# Editing a nanobody against translation initiation factor 1A

The target is the S1-like domain of translation initiation factor 1A from Pyrococcus abyssi.

Target sequence: EVIRVPLPEGNQLFGVVEQALGAGWMDVRCEDGKIRRCRIPGKLRRRVWIRVGDLVIVQPWPVQSDKRGDIVYRYT

Starting nanobody, numbered sequentially rather than by an antibody scheme: EVQLVESGGGLVQPGGSLRLSCAASGFISRIYFMGWFRQAPGQEREFVALIIVNVGSADYSDSAKGRFTISRDNAKNTVYLQMNSLKPEDTGVYFCAAAVGVFGVYSPSGYDYWGQGTQVTVSS

Predicted complex (target, then binder):
């Protein structure tokens, strides 16, 4: 059954949250095997509670793309 | 331990349809993805489709998009692959697989548990 949740687009990646770092940041192990320090944008942070073990979508940053990204979605 | 059992394979003519099933049992609470892969004679296993467990969103290989649909019945812990408009190039053994992580989920190396496979033959 098709559900309304997004999938990674373009250079976005699946990831699993490994560690909460505080202040809206998390370490995320991504589908390419890299761990990225990812920001939780304020709009998403106010809506959802992201925990260790959650499946997320990561948008790598344009610079330091192997090490940094944004969390753009959390799967339940 | 997770066990996966495929069924529904067979012989069909080009343009026909088949519906594959994959029943999952065992310790399934840790599964993030389930997927279908296929292997033609002399070829490596190739990605066909995946589904995100519990939410049901799916992604497809280019060759499957528009013709195949993966779906899941959460109550029965069963994943299906509806294959329409089948072509001789779709011939192969189709494997159900389950992944406990995200690394490599578009390749066979990303999947931790595998079924035995079910043969699909598309031939005049």
């Amino acid at each position: 059954e098709v559900i309304r949740v997004p999938l990674p687009e373009g250079n976005q990646l699946f990831g699993v949250v490994e560690q909460a770092l505080g202040a809206g940041w998390m370490d995320v192990r991504c589908e390419d095997g890299k761990i990225r320090r990812c920001r939780i944008p304020g709009k998403l942070r106010r809506r959802v509670w992201i925990r260790v073990g959650d499946l997320v979508i990561v948008q790598p940053w344009p610079v330091q793309s192997d090490k940094r990204g944004d969390i753009v979605y959390r799967y339940t | 331990e997770v066990q996966l059992v495929e069924s529904g394979g067979g012989l069909v003519q080009p343009g026909g349809s088949l519906r594959l099933s994959c029943a999952a049992s065992g310790f399934i609470s840790r599964i993030y993805f389930m997927g279908w892969f296929r292997q033609a004679p002399g070829q490596e296993r190739e990605f066909v489709a995946l589904i995100i467990v519990n939410v049901g969103s799916a992604d497809y290989s280019d060759s499957a998009k528009g013709r195949f649909t993966i779906s899941r019945d959460n109550a029965k812990n069963t994943v299906y692959l509806q294959m329409n408009s089948l072509k001789p190039e779709d011939t192969g053994v189709y494997f159900c697989a389950a992944a406990v992580g995200v690394f490599g989920v578009y390749s066979p190396s990303g999947y931790d548990y595998w079924g035995q496979g079910t043969q699909v033959t598309v031939s005049s």

Every structure here, and every verdict on whether an edit strengthens, weakens or preserves binding, is computed rather than measured.

## The CDR2 and CDR1 side of the interface

Round 1 changes glycine 56 to leucine in the binder's CDR2 loop, where the glycine makes no lasting contact with the target. Predicted affinity stays about level with that of the starting design, which remains the baseline, the design that each round edits and is compared with.

Leu56 finds no steady partner either, and elsewhere the binder's Tyr106 loses its contact with the target's Phe14. A hydrophobic side chain generally helps when it is buried against something, and this one apparently has nothing to rest on.

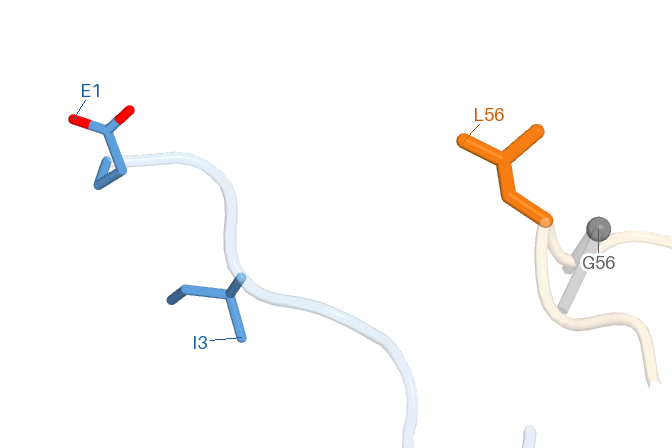
Glycine 56 to leucine is shown with the target's Glu1 and Ile3, with the old residue in gray, the new one in orange and target residues in blue. Dashes in these pictures mark polar contacts in a single prediction; only those that persist from model to model count as bonds in the text.

Round 2 pairs valine 55 to proline in CDR2 with phenylalanine 103 to arginine in CDR3. The valine rests against the target's Val5 and Tyr75, and the phenylalanine against its Asp32 and Gly33. The pair is predicted to bind about as tightly as the baseline, and neither edit is kept.

Pro55 retains the valine's partners, plausibly because it too is compact and nonpolar. Arg103 reaches Gly33 but not Asp32, while the binder's Val102 and Tyr106 lose touch with the target's Cys30 and Phe14, respectively. A level result for a pair does not show that each edit is harmless, since their effects may offset.

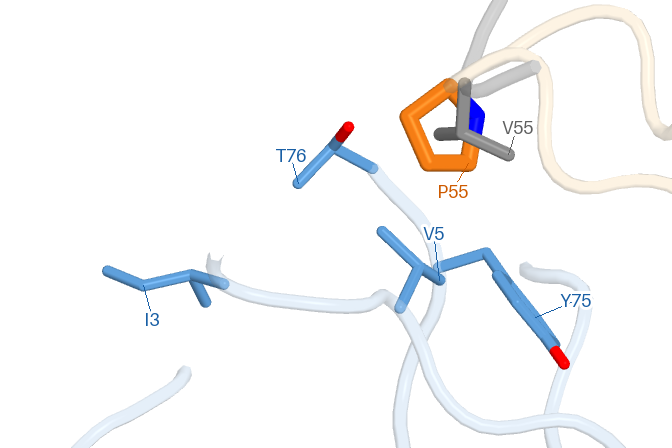
Valine 55 to proline is shown with the target's Ile3, Val5, Tyr75 and Thr76.

Round 3 changes isoleucine 52 to tyrosine, at a CDR2 position that leans on the target's aromatic Phe14 and Tyr75. The variant underperforms in silico, so Ile52 stays.

No reliable arrangement of the complex emerges, which leaves the tyrosine's contacts unknown. A reasonable inference is that its long, rigid ring and polar hydroxyl fit poorly where a smaller aliphatic side chain meets the target's rings.

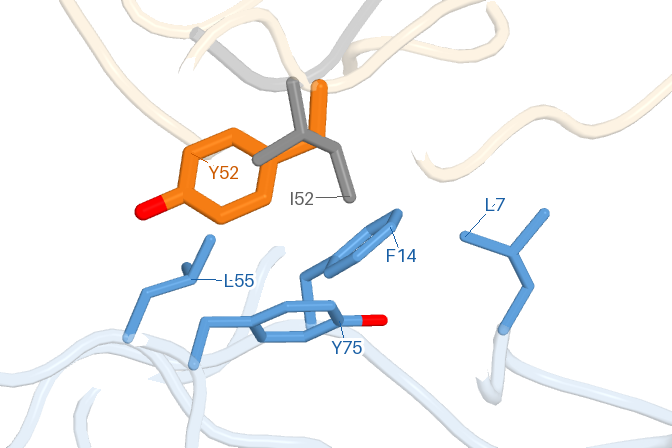
Isoleucine 52 to tyrosine is shown with the target's Leu7, Phe14, Leu55 and Tyr75.

Round 4 changes tyrosine 32 to asparagine in CDR1. The tyrosine lies against the target's Val16 and Leu55 and forms a hydrogen bond to the backbone of its Gly53. Predicted affinity falls, and the edit is dropped.

The nanobody cannot be placed on the target with confidence. Asparagine can form hydrogen bonds, but it is probably too short and too polar to replace a residue that both covers a hydrophobic patch and reaches the backbone beside it.

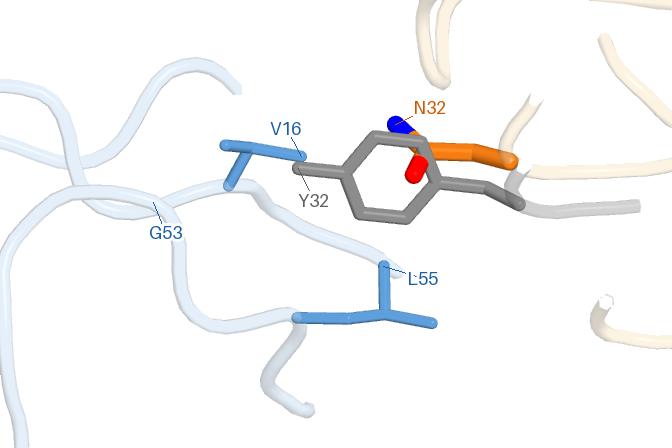
Tyrosine 32 to asparagine is shown with the target's Val16, Gly53 and Leu55.

## CDR3 and the surface around the target's Phe14 and Glu31

Round 5 combines glycine 104 to lysine with tyrosine 106 to arginine, both in CDR3. The glycine's backbone is hydrogen-bonded to the backbone of the target's Glu31, and the tyrosine touches the target's Phe14. Predicted affinity rises sharply, and this design becomes the baseline.

Lys104 preserves the backbone bond, while Arg106 trades the aromatic contact for a salt bridge with Glu31. Both edits bring positive charge toward the target's acidic Glu31 and Asp32, a likely source of the gain, although this round alone cannot divide the credit.

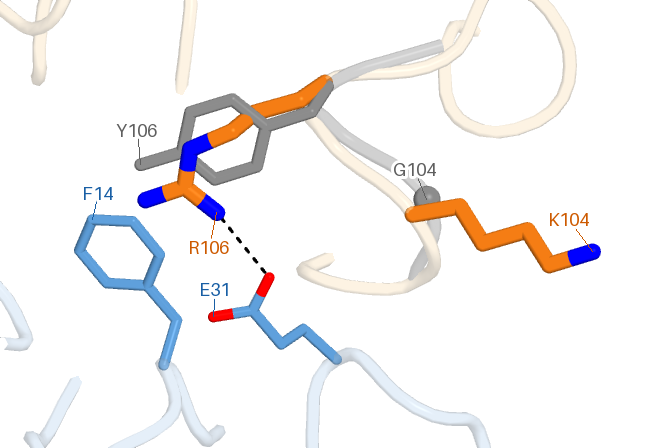
Glycine 104 to lysine and tyrosine 106 to arginine are shown with the target's Phe14 and Glu31.

Round 6 changes phenylalanine 103 to tyrosine and valine 105 to proline. In the baseline, the phenylalanine covers the target's Asp32 and Gly33, and the valine meets its Phe14. The predicted stability of the complex is essentially unchanged, so the baseline stands.

Tyr103 keeps the same partners, as might be expected of a similar ring. Pro105 touches the target's Glu31 as well as Phe14, but the binder's Val55 parts from the target's Tyr75, and the binder's Val102 from Glu31. These gains and losses may roughly cancel.

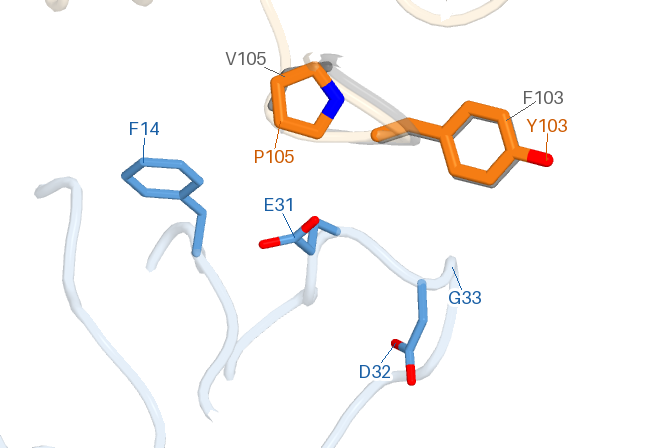
Phenylalanine 103 to tyrosine and valine 105 to proline are shown with the target's Phe14, Glu31, Asp32 and Gly33.

Round 7 joins serine 57 to tyrosine in CDR2 with valine 102 to glutamine in CDR3. The serine touches the target's Val5, and the valine sits among its Phe14, Gly15, Val16, Cys30 and Glu31. This design is predicted to bind far more weakly, and both edits are discarded.

There is no dependable model of the bound state. Glutamine may push a polar amide into a snug, largely nonpolar site, tyrosine may crowd position 57, or both may happen.

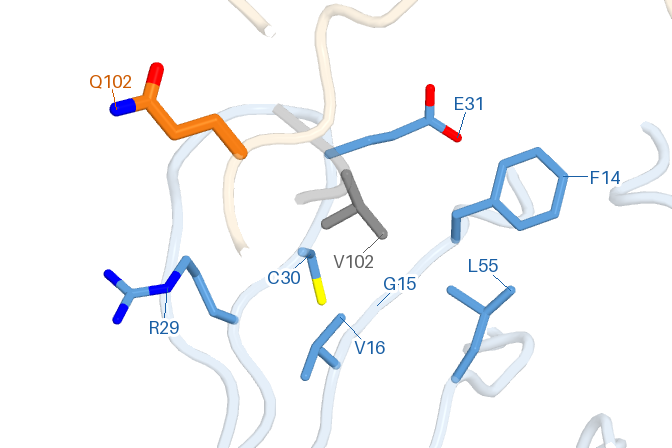
Valine 102 to glutamine is shown with the target's Phe14, Gly15, Val16, Arg29, Cys30, Glu31 and Leu55.

## Position 57 in CDR2 and positions 103 to 106 in CDR3

Round 8 changes serine 57 to alanine, removing the hydroxyl from the side chain next to the target's Val5. The variant outperforms the baseline in silico and takes its place.

Ala57 touches the same valine, so no new partner accounts for the improvement. The likely reason is chemical: a methyl group suits a hydrophobic neighbor, whereas a hydroxyl pays a price for leaving water without gaining a hydrogen bond.

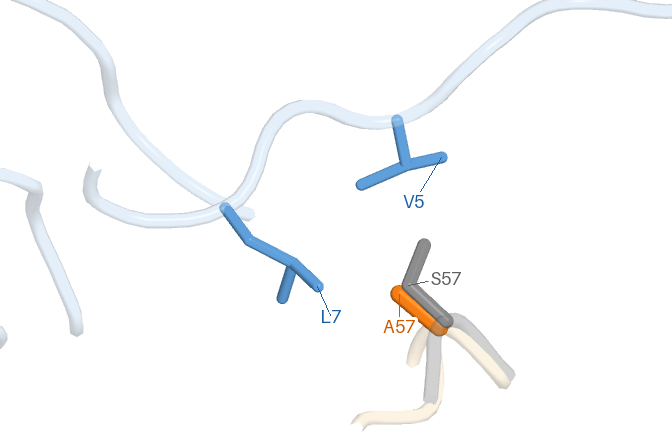
Serine 57 to alanine is shown with the target's Val5 and Leu7.

Round 9 changes arginine 106 to tyrosine, restoring the starting residue at the position that forms a salt bridge with the target's Glu31. The reversal is predicted to destabilize the complex, and Arg106 is retained.

Tyr106 returns to the target's Phe14, but that contact apparently cannot make up for the lost charge pair. Because the binder's Lys104 is still present, this comparison shows that the arginine makes its own contribution to the predicted gain of round 5.

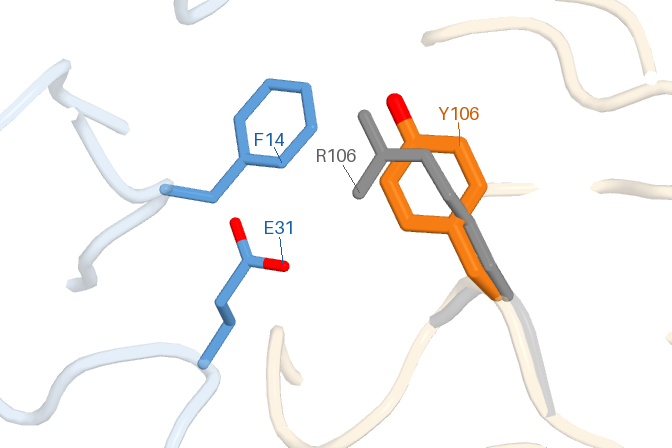
Arginine 106 to tyrosine is shown with the target's Phe14 and Glu31.

Round 10 makes the edit of valine 105 to proline by itself, replacing a side chain that rests on the target's Phe14. Predicted affinity falls slightly, so Val105 stays.

Pro105 again touches both Phe14 and Glu31 on the target. Meanwhile the binder's Phe33 loses the target's Leu55, and the binder's Val102 loses Glu31, as it does in round 6. Proline restricts the backbone, and it may nudge neighboring residues out of their preferred positions.

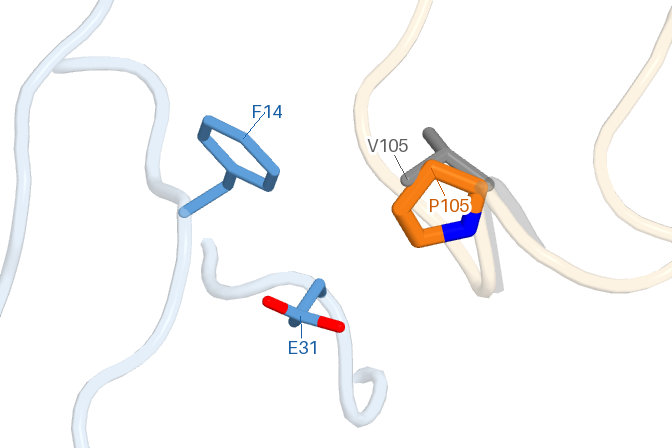
Valine 105 to proline is shown with the target's Phe14 and Glu31.

Round 11 changes lysine 104 to glycine, the starting residue. The lysine's steady link to the target is a hydrogen bond from its own backbone to that of Glu31. The variant is predicted to bind more weakly, and the baseline keeps Lys104.

Gly104 makes the same bond, so the contacts do not explain the difference. Lysine may help through longer-range attraction to the acidic patch, or by making the loop less flexible than glycine does. Taken with round 9, this suggests that both edits of round 5 matter.

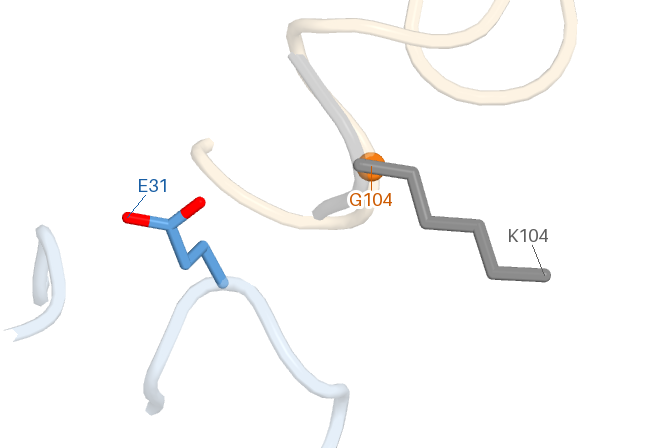
Lysine 104 to glycine is shown with the target's Glu31.

Round 12 changes phenylalanine 103 to arginine, this time alone. The ring being replaced lies over the target's Asp32 and Gly33. The design underperforms in silico and is set aside.

Arg103 gives up those contacts and only grazes the target's Glu31. Positive charge is therefore not useful everywhere near the acidic patch, and this position seems better served by a flat ring. The same edit is part of a level result in round 2, but there the baseline differs, Pro55 is present and the arginine still reaches Gly33.

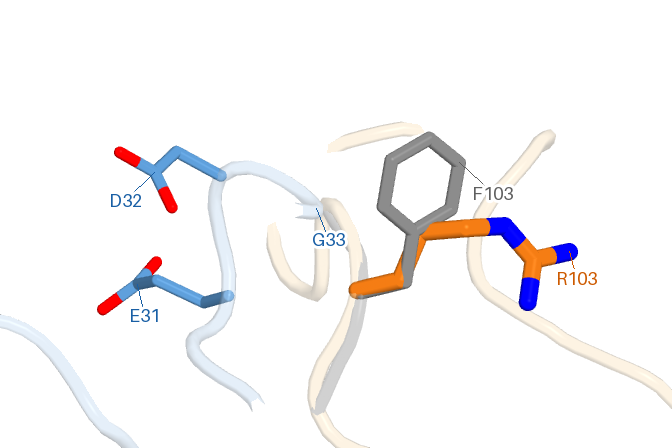
Phenylalanine 103 to arginine is shown with the target's Glu31, Asp32 and Gly33.

## The target's strand surface and its flanking loops

Round 13 changes valine 102 to phenylalanine in CDR3. The valine contacts the target's strand residues Phe14, Gly15, Val16 and Cys30, along with Glu31 in the adjoining loop. The edit is predicted to destabilize the complex severely and is not kept.

The computation yields no trustworthy placement of the binder. Since the target's Gly15 has no side chain, it plausibly leaves a shallow hollow that accommodates valine but not a bulky ring.

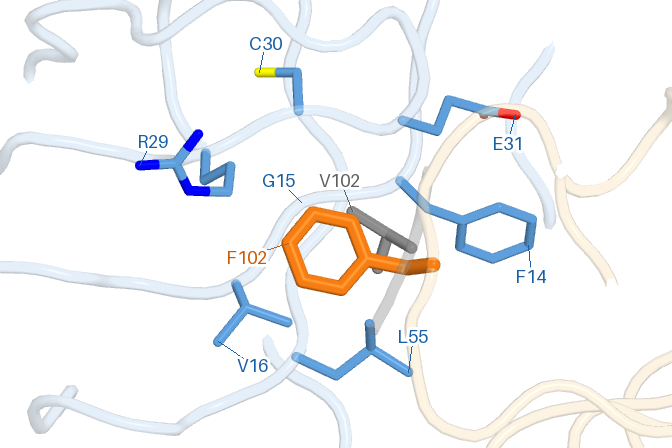
Valine 102 to phenylalanine is shown with the target's Phe14, Gly15, Val16, Arg29, Cys30, Glu31 and Leu55.

Round 14 changes valine 102 to leucine, a more conservative edit at the same site over the target's Gly15 and its neighbors. Predicted affinity falls steeply, and Val102 remains.

Once more the bound arrangement is uncertain. Leucine is aliphatic like valine, but it is a carbon longer and branches farther from the backbone. Hydrophobicity alone appears insufficient here, with size and shape mattering as well.

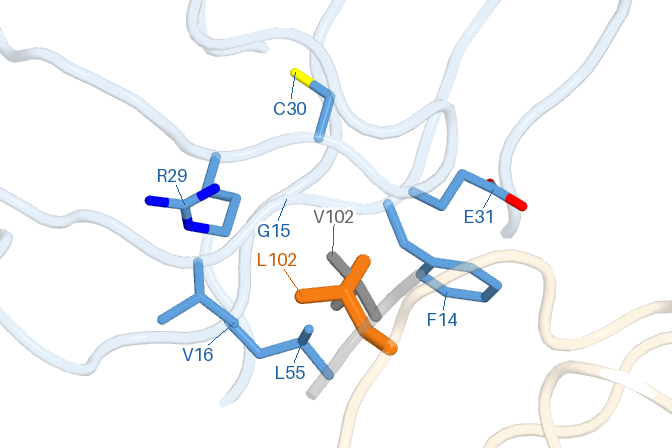
Valine 102 to leucine is shown with the target's Phe14, Gly15, Val16, Arg29, Cys30, Glu31 and Leu55.

Round 15 changes alanine 57 to threonine, where CDR2 meets the target's Val5. The variant is predicted to bind more weakly, so the alanine is kept.

Thr57 touches the target's Leu7 instead of Val5. It brings back a hydroxyl and adds a branch, either of which could spoil the fit. Alanine's advantage over both serine and threonine points to a preference for a small, nonpolar side chain.

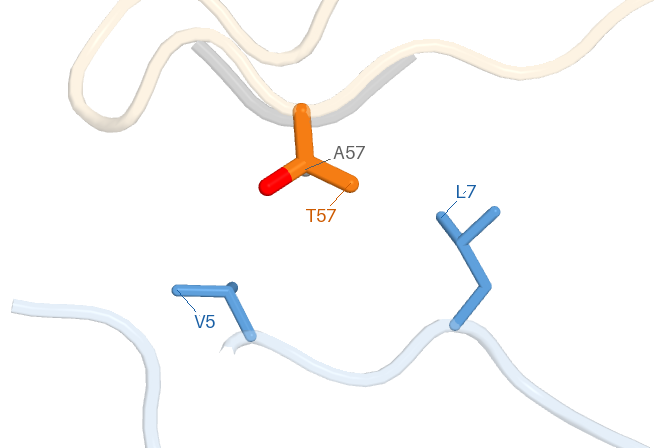
Alanine 57 to threonine is shown with the target's Val5 and Leu7.

Round 16 changes phenylalanine 33 to leucine in CDR1, where the ring presses against the target's Phe14 and Leu55. The design underperforms in silico by a wide margin, and Phe33 stays.

Leu33 makes no persistent contact with the target. CDR3 is affected too: the binder's Val102 gains the target's Leu55 but loses its Cys30, and the binder's Phe103 comes away from the target's Asp32. The aromatic ring probably supplies reach that leucine lacks, and may also help hold CDR3 in position.

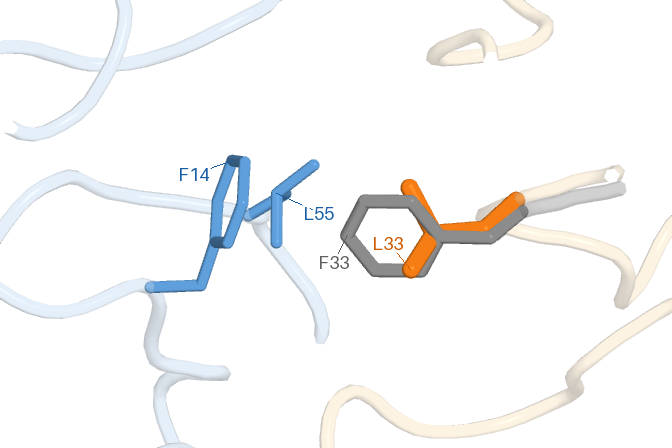
Phenylalanine 33 to leucine is shown with the target's Phe14 and Leu55.

Round 17 makes the edit of valine 102 to glutamine without a companion at position 57. The valine's partners are still the target's Phe14, Gly15, Val16, Cys30 and Glu31. The variant is predicted to bind much more weakly and is dropped.

No convincing bound structure is found. Glutamine is longer and more polar than valine, and the results for leucine and phenylalanine suggest that size alone could be the obstacle. This edit could account for the loss in round 7, which leaves the effect of Tyr57 unknown.

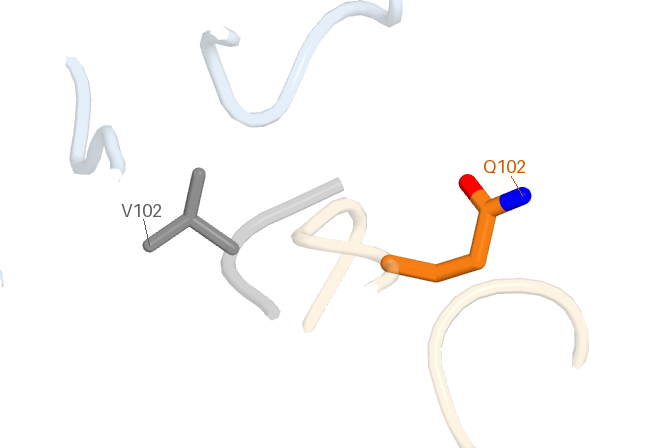
Valine 102 to glutamine is shown with the old binder laid onto the new pose, and no target residue lies close enough to be drawn.

Round 18 combines valine 102 to histidine with phenylalanine 103 to histidine. Between them, the old residues cover the target from Phe14 to Val16 and from Cys30 to Gly33. The pair is predicted to destabilize the complex greatly, and the baseline is unchanged.

Neither histidine can be assigned reliable contacts. A polar ring at position 102 is a likely cause, given the other replacements there, but the share due to His103 cannot be separated out.

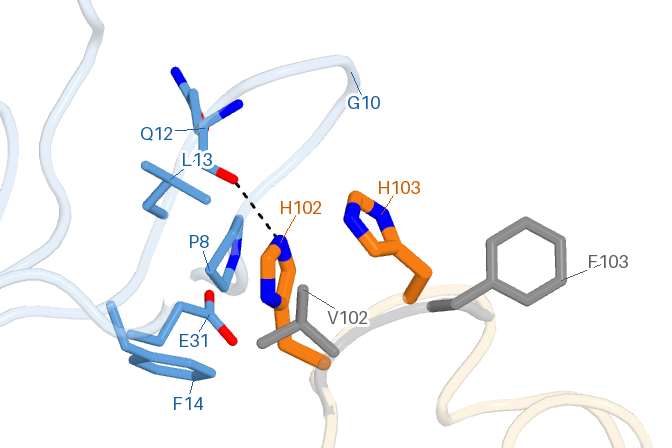
Valine 102 to histidine and phenylalanine 103 to histidine are shown with the old binder laid onto the new pose, alongside the target's Pro8, Gly10, Gln12, Leu13, Phe14 and Glu31.

Round 19 changes asparagine 54 to serine in CDR2, where the asparagine only brushes the target's Thr76. Predicted affinity rises slightly, and the edit joins the baseline.

Ser54 forms a hydrogen bond to the backbone of Thr76. The shorter side chain seems to put its polar group at a better distance, and a small benefit is reasonable for a bond that probably competes with water at the edge of the site.

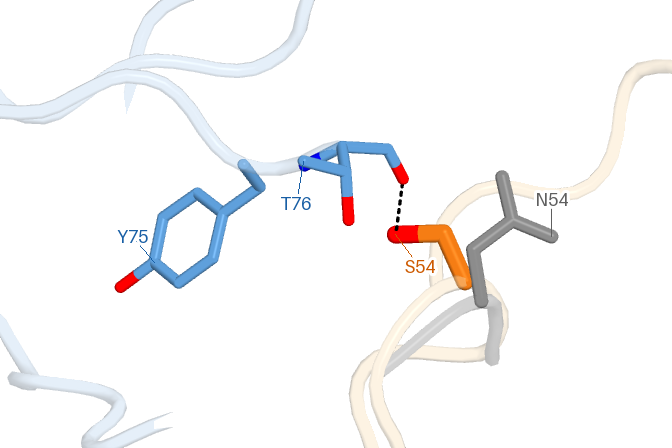
Asparagine 54 to serine is shown with the target's Tyr75 and Thr76.

## The interface as a whole

The best design overall is that of round 19, which carries asparagine 54 to serine, serine 57 to alanine, glycine 104 to lysine and tyrosine 106 to arginine. It far outperforms the starting nanobody in silico, and its interface is modelled with confidence.

Its sequence is: EVQLVESGGGLVQPGGSLRLSCAASGFISRIYFMGWFRQAPGQEREFVALIIVSVGAADYSDSAKGRFTISRDNAKNTVYLQMNSLKPEDTGVYFCAAAVGVFKVRSPSGYDYWGQGTQVTVSS

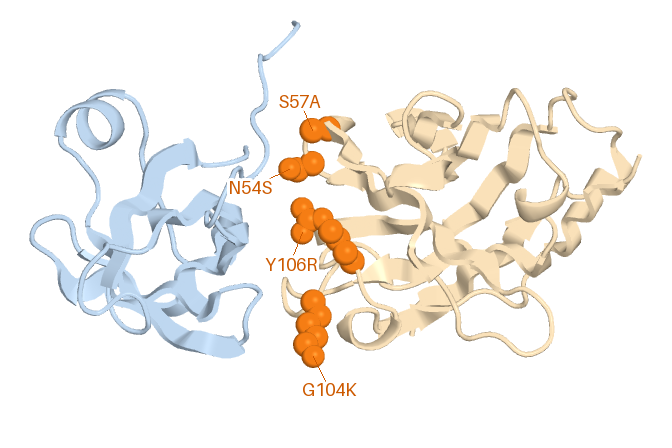
The whole final complex is shown with the target in pale blue, the binder in pale orange and the side chains that differ from the start as orange spheres.

The predictions favor a binder that fits closely over the target's hydrophobic strand surface at Phe14, Val16 and Leu55. Binder position 102 appears the most demanding: it calls for compact valine, and every larger replacement tried, polar or not, comes with a large predicted loss. Around it, the favored binder residues are aromatic Phe33, aliphatic Ile52 and Tyr32, which combines a ring with a hydrogen bond to the target's backbone.

Near the target's acidic Glu31 and Asp32, the predictions favor positive charge in particular places on the binder: Arg106 for the salt bridge and Lys104 at the backbone hydrogen bond. Position 103 does better with an aromatic ring, and position 105 slightly better with valine than with proline. In CDR2 they favor small side chains at positions 57 and 54, with nonpolar alanine against the target's Val5 and, by a small margin, serine bonding to its Thr76.

The edits to avoid in the binder, by these predictions, are added bulk at positions 52 and 102, loss of the rings at 32, 33 and 103, serine or threonine at 57, and a return to the uncharged starting residues at 104 and 106.